# Antibody Fv variants against a Parabacteroides DUF3791 domain-containing protein

Target, the DUF3791 domain-containing protein from Parabacteroides: MTLEEKKMEFVVFCIENVAEQLNELPENIYSRLNNLGLIDDLLFDCYEVLHTQSKQHITEDIILALKNREKGEISQ

Starting Fv, numbered sequentially along each chain: VH: QVQLVQSGAEVKKPGASVKVSCKAFGYTFTLVLMHWVRQAPGQGLEWVGWIFPFARETRYAQKFQGRVTMTRDTSISTAYMELSRLRSDDTAVYYCARRSFDPNLPRFSWGQGTMVTVSS VL: DIQMTQSPSSVSASVGDRVTIACQASQYVLNRVNWYQQRPGKAPQLLIYKASNLESGVPSRFSGSGSGTDFTLTINSLQPEDFATYYCQQGFELHLTFGGGTKLEIK

The predicted pose of the binder on its target:
């Protein structure tokens, strides 16, 4: 399996786990993360560091990142 | 805009250690990937390693493994790189370089550099 | 490690010229190539990310292209302030690697 394919598999895994924990549709989670650039820039590009974390740890960290970005804290 | 401000120049003897700091202004530290990159005089850019404070993870280039330690203090938005057992060929400008995952910020920002001179 | 082979190592050009700098990756890197400008005594500054996207505030005379292993940076209508060294960098792997640099001298 190529590195690109491993990264894509990890992206899907993250979206499904976040969707399960938040009790939301996966496509809604994808849309929210993608609109903030987190699919490509965080999940895909940082696969090498993120995939070594436990499922629960990474899922909780993604949820925190999503909430912080959606609050608009960056614009301040 | 986030700015990265590094500690001042250092002159060290072979065998000593150096600890360079990189302080981020204007934004939270935890949603970034901090790289350290060095440039020997008249030479190109060489990756030293990264720290990902979000996941508390580090990775170092093989040639620095065992001599470099990267840490952070999130309460003051500061990353550190410590290089031990210095040699004359460690003489370089050391840069911190921040990868931001915020679409509203620069995707890569560089500190001003810290000159480390190792001479006997 | 993914090696980045950058050419030419130096180029002399006149104001108004078009300059093209090439970079080749030793392995497939998708579009994960950045281009940096470094002025003497300064830190590198990001010009282009993901092969073809201009960083905010970068003049439109800079452009990038390529995917896979072959990438180019083009400067249209060279200006005096473009005198600098340029580096490509792959970011497909988090172990960043840089091209050897291209020194642009304006005559």
């Amino acid at each position: 399996m190529t590195l690109e394919e491993k990264k894509m598999e990890f992206v899907v895994f993250c979206i499904e786990n976040v969707a399960e924990q938040l009790n939301e549709l996966p496509e809604n989670i994808y849309s929210r993360l993608n609109n903030l650039g987190l699919i490509d820039d965080l999940l895909f590009d940082c696969y090498e560091v993120l995939h070594t974390q436990s499922k629960q740890h990474i899922t909780e960290d993604i949820i925190l990142a999503l909430k912080n970005r959606e609050k608009g804290e960056i614009s301040q | 805009q986030v700015q990265l401000v590094q500690s001042g120049a250092e002159v060290k003897k072979p065998g000593a250690s150096v600890k360079v700091s990189c302080k981020a202004f204007g934004y939270t530290f935890t949603l970034v990937l901090m790289h350290w990159v060095r440039q020997a005089p008249g030479q190109g850019l060489e990756w030293v390693g990264w720290i990902f404070p979000f996941a508390r993870e580090t990775r170092y280039a093989q040639k620095f493994q065992g001599r470099v330690t990267m840490t952070r203090d999130t309460s003051i938005s500061t990353a550190y790189m410590e290089l031990s057992r210095l040699r004359s060929d460690d003489t370089a400008v050391y840069y911190c370089a921040r990868r931001s995952f915020d679409p509203n910020l620069p995707r890569f920002s560089w500190g001003q550099g810290t000159m480390v001179t190792v001479s006997s | 490690d993914i090696q980045m082979t950058q050419s030419p190592s130096s180029v002399s050009a006149s104001v108004g010229d078009r300059v093209t700098i090439a970079c080749q990756a030793s392995q497939y890197v998708l579009n994960r190539v950045n281009w940096y400008q470094q002025r003497p005594g300064k830190a590198p500054q990001l010009l282009i990310y993901k092969a073809s996207n201009l960083e905010s505030g970068v003049p439109s005379r800079f452009s990038g292209s390529g995917s896979g292993t072959d990438f180019t940076l083009t400067i249209n209508s060279l200006q005096p302030e473009d005198f600098a060294t340029y580096y490509c960098q792959q970011g497909f792997e988090l172990h960043l690697t840089f091209g050897g640099g291209t020194k642009l001298e304006i005559k």

All structures and binding outcomes here are computed, and none comes from an experiment.

## Trial 1: heavy-chain Y27V

Heavy-chain Y27V is predicted to bind better than the starting design and becomes the parent. Tyr27, in CDR-H1, lies against target Ile74, whereas Val27 makes no stable contact. Heavy-chain Leu31 and Asp102 gain packing with target Leu42 and Arg69, respectively, while contacts with target Gln53 lapse. Any benefit therefore appears indirect.

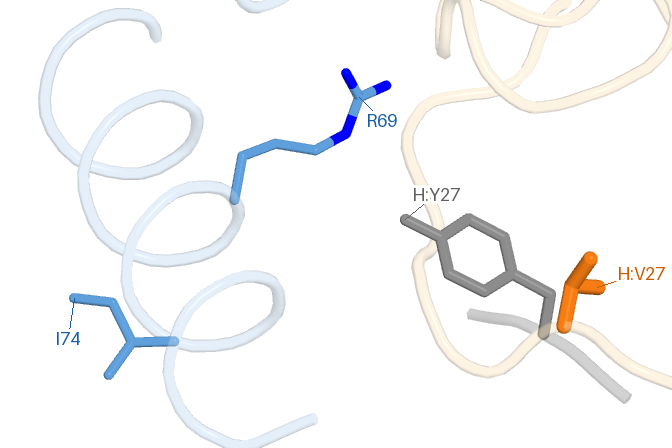
Heavy-chain Y27V with target Arg69 and Ile74, showing the old side chain in gray, the new in orange and target residues in blue. Only one of the repeated predictions is pictured each time, with dashes for its possible hydrogen bonds; a bond that most other predictions lack is treated as absent in the text.

## Trial 2: heavy-chain F29D/F108Y and light-chain E93S

Heavy-chain F29D/F108Y with light-chain E93S outperforms the parent in silico, and all three mutations carry forward. Neither heavy-chain position holds a target contact before or after. In CDR-L3, Glu93 only grazes target Leu3 and Glu48, while Ser93 hydrogen-bonds to Glu48. Offering that carboxylate a donor instead of a like charge plausibly helps, although this mutation is not tested alone.

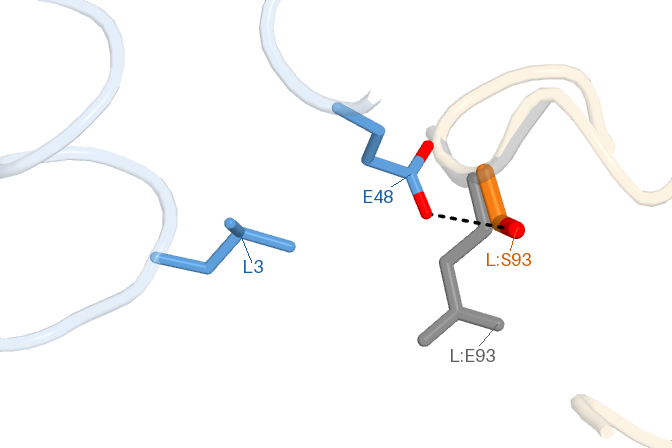
Light-chain E93S with target Leu3 and Glu48.

## Trial 3: heavy-chain F52Y/R107E

Heavy-chain F52Y/R107E is expected to be a far weaker binder, so the parent stays. Phe52, in CDR-H2, covers target Leu42, Cys46 and Val49; the more polar Tyr52 meets Val49 and Leu50 in a shifted pose. In CDR-H3, Arg107 forms a salt bridge with target Asp41, but Glu107 puts a negative charge beside target Asp45. Repulsion and a hydroxyl on a nonpolar surface may both contribute.

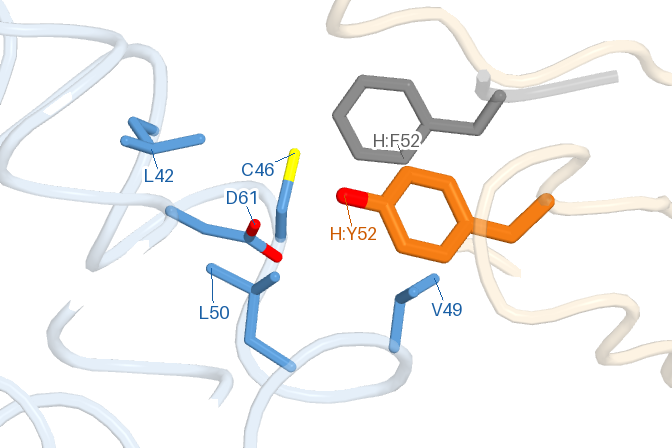
Heavy-chain F52Y with target Leu42, Cys46, Val49, Leu50 and Asp61.

## Trial 4: heavy-chain L33I/F52L

Heavy-chain L33I/F52L is predicted to bind much worse and is dropped. Either side chain at position 33 only brushes target Cys46. Leu52 keeps target Val49 but gives up Leu42 and Cys46, and heavy-chain Phe54 loses target Leu42 and Leu50. Leucine may be too small to fill the space the ring occupies.

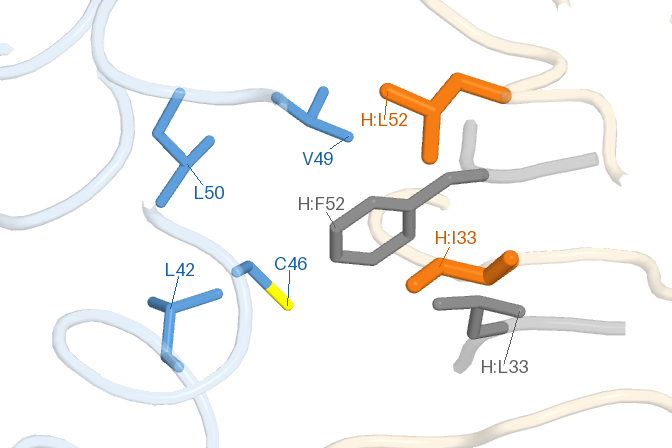
Heavy-chain L33I/F52L with target Leu42, Cys46, Val49 and Leu50.

## Trial 5: heavy-chain V27Y and light-chain F92Y

Combining heavy-chain V27Y with light-chain F92Y leaves predicted binding about the same, and the parent is retained. The restored Tyr27 finds no lasting contact. In CDR-L3, Tyr92 preserves the packing of Phe92 against target Leu3 and Lys7 and its backbone hydrogen bond to Lys7. An added hydrogen bond to the backbone of target Glu4 brings the pair no evident advantage.

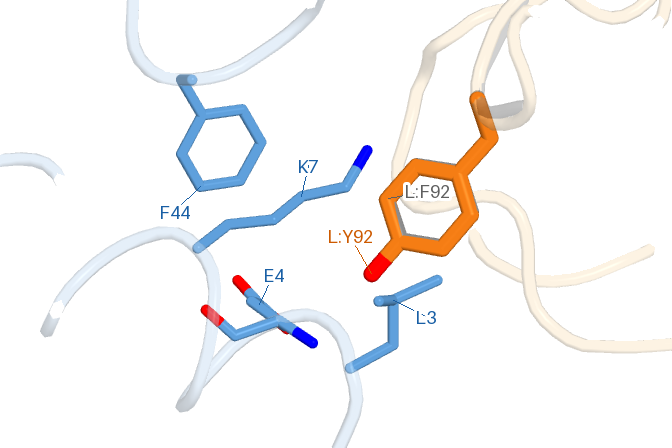
Light-chain F92Y with target Leu3, Glu4, Lys7 and Phe44.

## Trial 6: heavy-chain G26Y/F54L/P103D

Heavy-chain G26Y/F54L/P103D greatly underperforms the parent in silico and is set aside. Phe54, in CDR-H2, rests on target Leu42, Leu50 and Asp61, whereas Leu54 merely skims Asp61. In CDR-H3, P103D trades packing with target Leu36 for a salt bridge to Arg69. Position 26 stays out of steady contact. Lost aromatic packing is a likely cause, though the trial cannot separate the mutations.

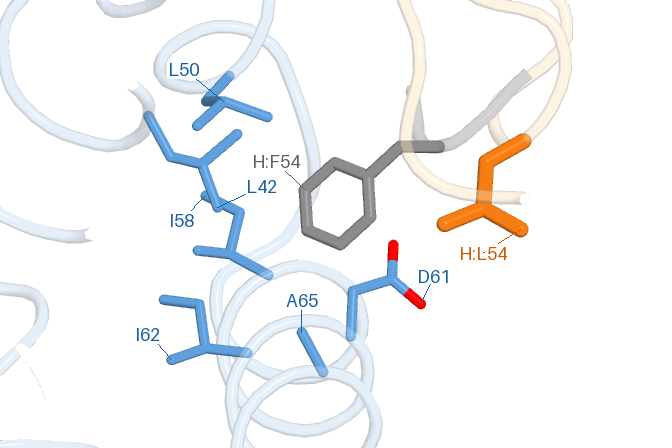
Heavy-chain F54L with target Leu42, Leu50, Ile58, Asp61, Ile62 and Ala65.

## Trial 7: heavy-chain V27L and light-chain S93H

Heavy-chain V27L with light-chain S93H roughly matches the parent in silico and is not adopted. Leu27, like Val27, has no stable target partner. His93 keeps the hydrogen bond to target Glu48 and adds packing with Leu3 and Glu48. Serine and histidine can both donate to a carboxylate, which may matter more here than size.

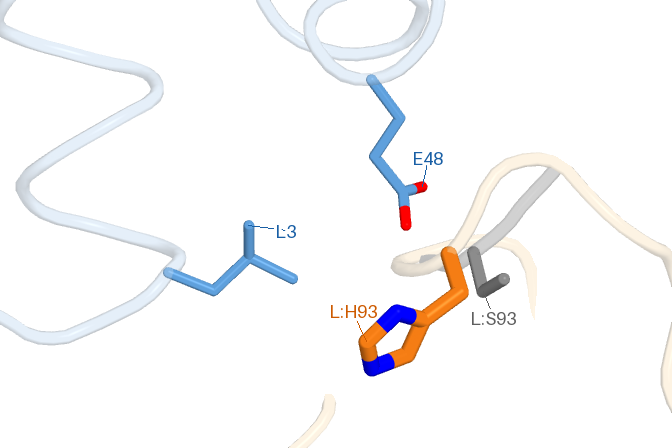
Light-chain S93H with target Leu3 and Glu48.

## Trial 8: heavy-chain D29E/R99G

With heavy-chain D29E/R99G, the Fv is predicted to bind far worse, and the parent stands. Arg99, in CDR-H3, pairs with target Asp41 and Asp45, and glycine has no side chain to replace those salt bridges. Heavy-chain Phe52 and Phe54 also lose packing. Glu29 reaches target Arg69 for a salt bridge that Asp29 lacks, but this apparently cannot compensate.

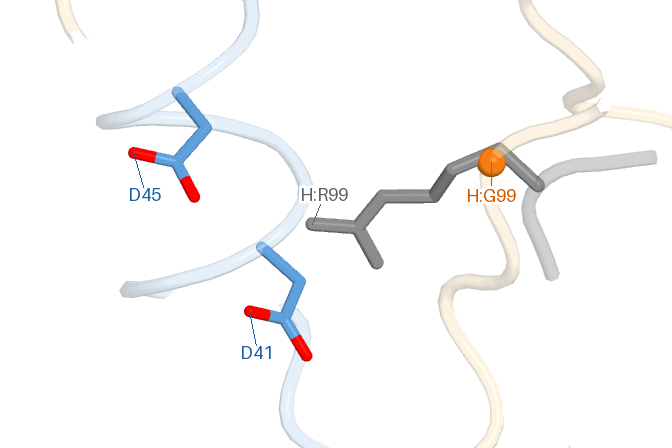
Heavy-chain R99G with target Asp41 and Asp45.

## Trial 9: light-chain Y28F

Light-chain Y28F is expected to bind about as well as the parent, which is kept. Tyr28, in CDR-L1, hydrogen-bonds to target Glu4, and Phe28 leans against the same residue instead. The hydroxyl seems dispensable when the ring remains.

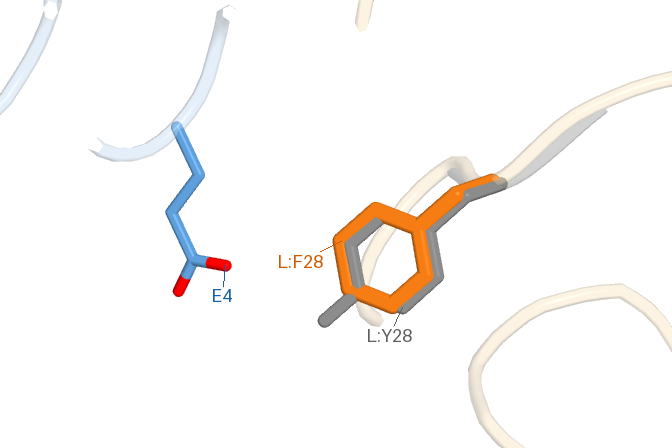
Light-chain Y28F with target Glu4.

## Trial 10: heavy-chain F54M and light-chain F92S

Heavy-chain F54M with light-chain F92S is expected to be a weaker binder and is discarded. Flexible, nonpolar Met54 retains the contacts of Phe54 with target Leu42, Leu50 and Asp61. Ser92 loses the ring's packing with target Leu3 and Lys7 and hardly reaches Lys7. Heavy-chain Arg99 also loses its salt bridge to target Asp45. The contacts point toward position 92 without clearing the methionine.

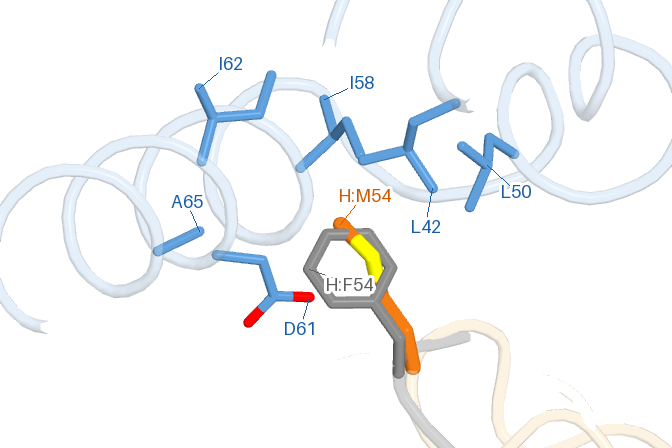
Heavy-chain F54M with target Leu42, Leu50, Ile58, Asp61, Ile62 and Ala65.

## Trial 11: heavy-chain F101G and light-chain K50S/L94V

Heavy-chain F101G with light-chain K50S/L94V is predicted to bind much worse and is not kept. In the parent, Phe101 of CDR-H3 sits against target Asp41, Leu42 and Cys46, while Lys50 of CDR-L2 pairs with target Asp40 and Asp41. Leu94 of CDR-L3 touches target Cys46 and Val49. The variant cannot be placed reliably on the target, so its contacts are unknown. Removing a ring and a charge together may leave too little to anchor it.

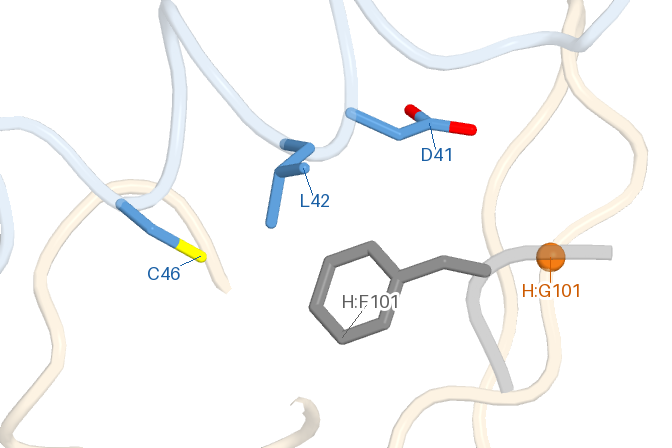
Heavy-chain F101G, superposed on the parent's pose, with target Asp41, Leu42 and Cys46.

## Trial 12: heavy-chain T28D/D102S

Heavy-chain T28D/D102S makes little difference to predicted binding, so the parent remains. Position 28 has no settled contact in either form. Asp102, in CDR-H3, packs and forms a salt bridge with target Arg69, which Ser102 scarcely touches. That ion pair appears to contribute little.

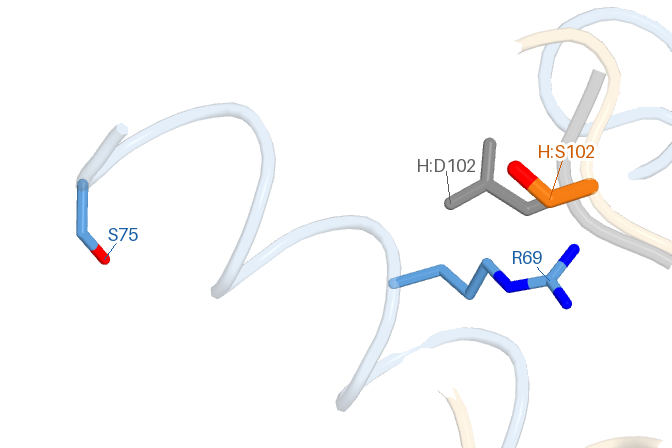
Heavy-chain D102S with target Arg69 and Ser75.

## Trial 13: light-chain R32M/K50H

Light-chain R32M/K50H underperforms in silico by a wide margin and is rejected. Arg32, in CDR-L1, forms salt bridges with target Asp40 and Asp45 and lies against Phe44; light-chain Lys50 bridges target Asp40 and Asp41. The replacements engage only Asp45, Met32 by packing and His50 by a hydrogen bond. Largely neutral side chains probably complement this acidic cluster poorly.

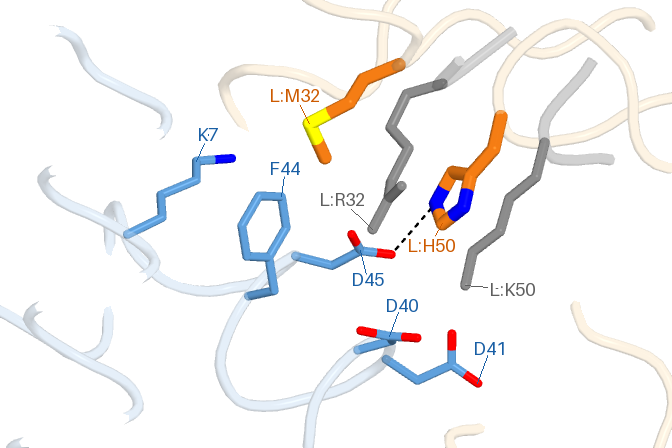
Light-chain R32M/K50H with target Lys7, Asp40, Asp41, Phe44 and Asp45.

## Trial 14: heavy-chain A55W

Heavy-chain A55W is expected to be a much weaker binder, and alanine stays. Ala55, in CDR-H2, touches target Val49 and hydrogen-bonds through its backbone to target Gln53. Trp55 spreads across target Val49, Leu50, Gln53, Ile58 and Asp61, hydrogen-bonding to the last. However, heavy-chain Leu31 and Phe54 lose target Leu42, and heavy-chain Phe52 loses target Cys46. The bulky indole seems to displace more valuable packing than it adds.

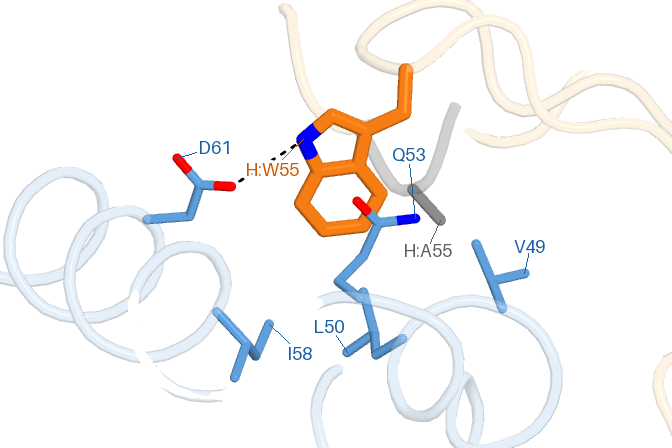
Heavy-chain A55W, with the parent superposed on the new pose, beside target Val49, Leu50, Gln53, Ile58 and Asp61.

## Trial 15: heavy-chain V32I and light-chain H95P

Heavy-chain V32I with light-chain H95P is predicted to bind better and becomes the parent. Neither position steadily contacts the target, before or after. Heavy-chain Phe52, Phe54 and Arg59 gain packing with target Leu50, Ile62 and Val49, respectively, although losses include the salt bridge from heavy-chain Arg99 to target Asp45. The mutations may reshape or stiffen CDR-H1 and CDR-L3, but their separate effects are unresolved.

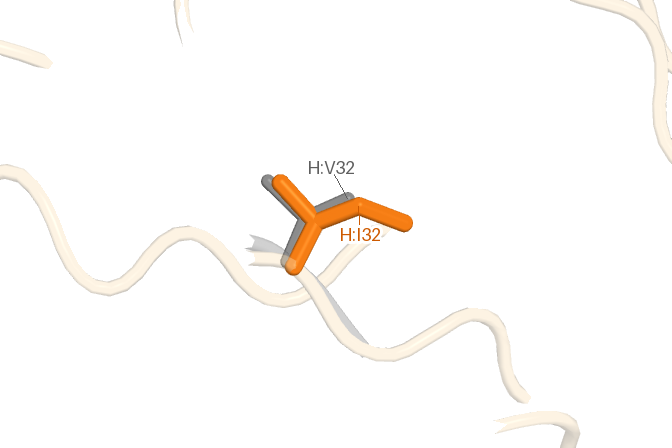
Heavy-chain V32I, with no target residue near enough to draw.

## Trial 16: light-chain F92L

Light-chain F92L underperforms the parent in silico and is not carried forward. Phe92 here contacts target Leu3, Glu4, Lys7 and Phe44, while Leu92 keeps only the backbone hydrogen bond to Lys7. Light-chain Tyr28 also lets go of target Glu4. Together with the tyrosine and serine variants, this suggests that the site prefers an aromatic ring.

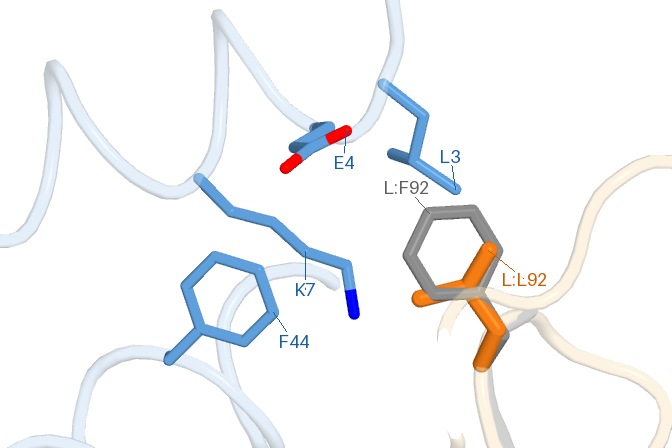
Light-chain F92L with target Leu3, Glu4, Lys7 and Phe44.

## Heavy-chain Y27V/F29D/V32I/F108Y and light-chain E93S/H95P

The best design combines the mutations of trials 1, 2 and 15 and is predicted to bind far better than the starting Fv.

Final sequence: VH: QVQLVQSGAEVKKPGASVKVSCKAFGVTDTLILMHWVRQAPGQGLEWVGWIFPFARETRYAQKFQGRVTMTRDTSISTAYMELSRLRSDDTAVYYCARRSFDPNLPRYSWGQGTMVTVSS VL: DIQMTQSPSSVSASVGDRVTIACQASQYVLNRVNWYQQRPGKAPQLLIYKASNLESGVPSRFSGSGSGTDFTLTINSLQPEDFATYYCQQGFSLPLTFGGGTKLEIK

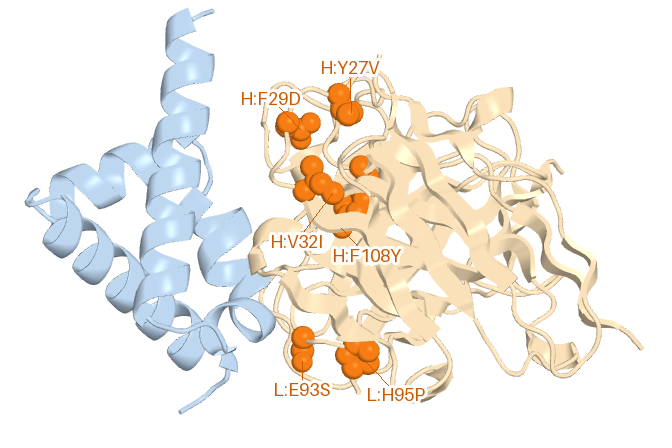
The final complex, with the target in pale blue, the binder in pale orange and side chains that differ from the start as orange spheres.

## What the predictions favor

The predictions favor aromatic packing beside positive charge on this largely helical site. Heavy-chain Phe52, Phe54 and Phe101 cover the nonpolar surface around target Leu42, Cys46 and Leu50. Light-chain position 92 suits phenylalanine, or apparently tyrosine, against target Leu3 and Lys7. Heavy-chain Arg99 and Arg107 and light-chain Arg32 and Lys50 supply the cations for target Asp40, Asp41 and Asp45.

Around this core, the models favor a small residue at heavy-chain position 55 and probably a hydrogen-bond donor at light-chain position 93. The predicted gains come with mutations at the edge of the interface or outside it, leaving the core side chains in place. The changes to avoid are shrinking the core rings, neutralizing or reversing the positive charges, and adding bulk that wins contacts at its neighbors' expense.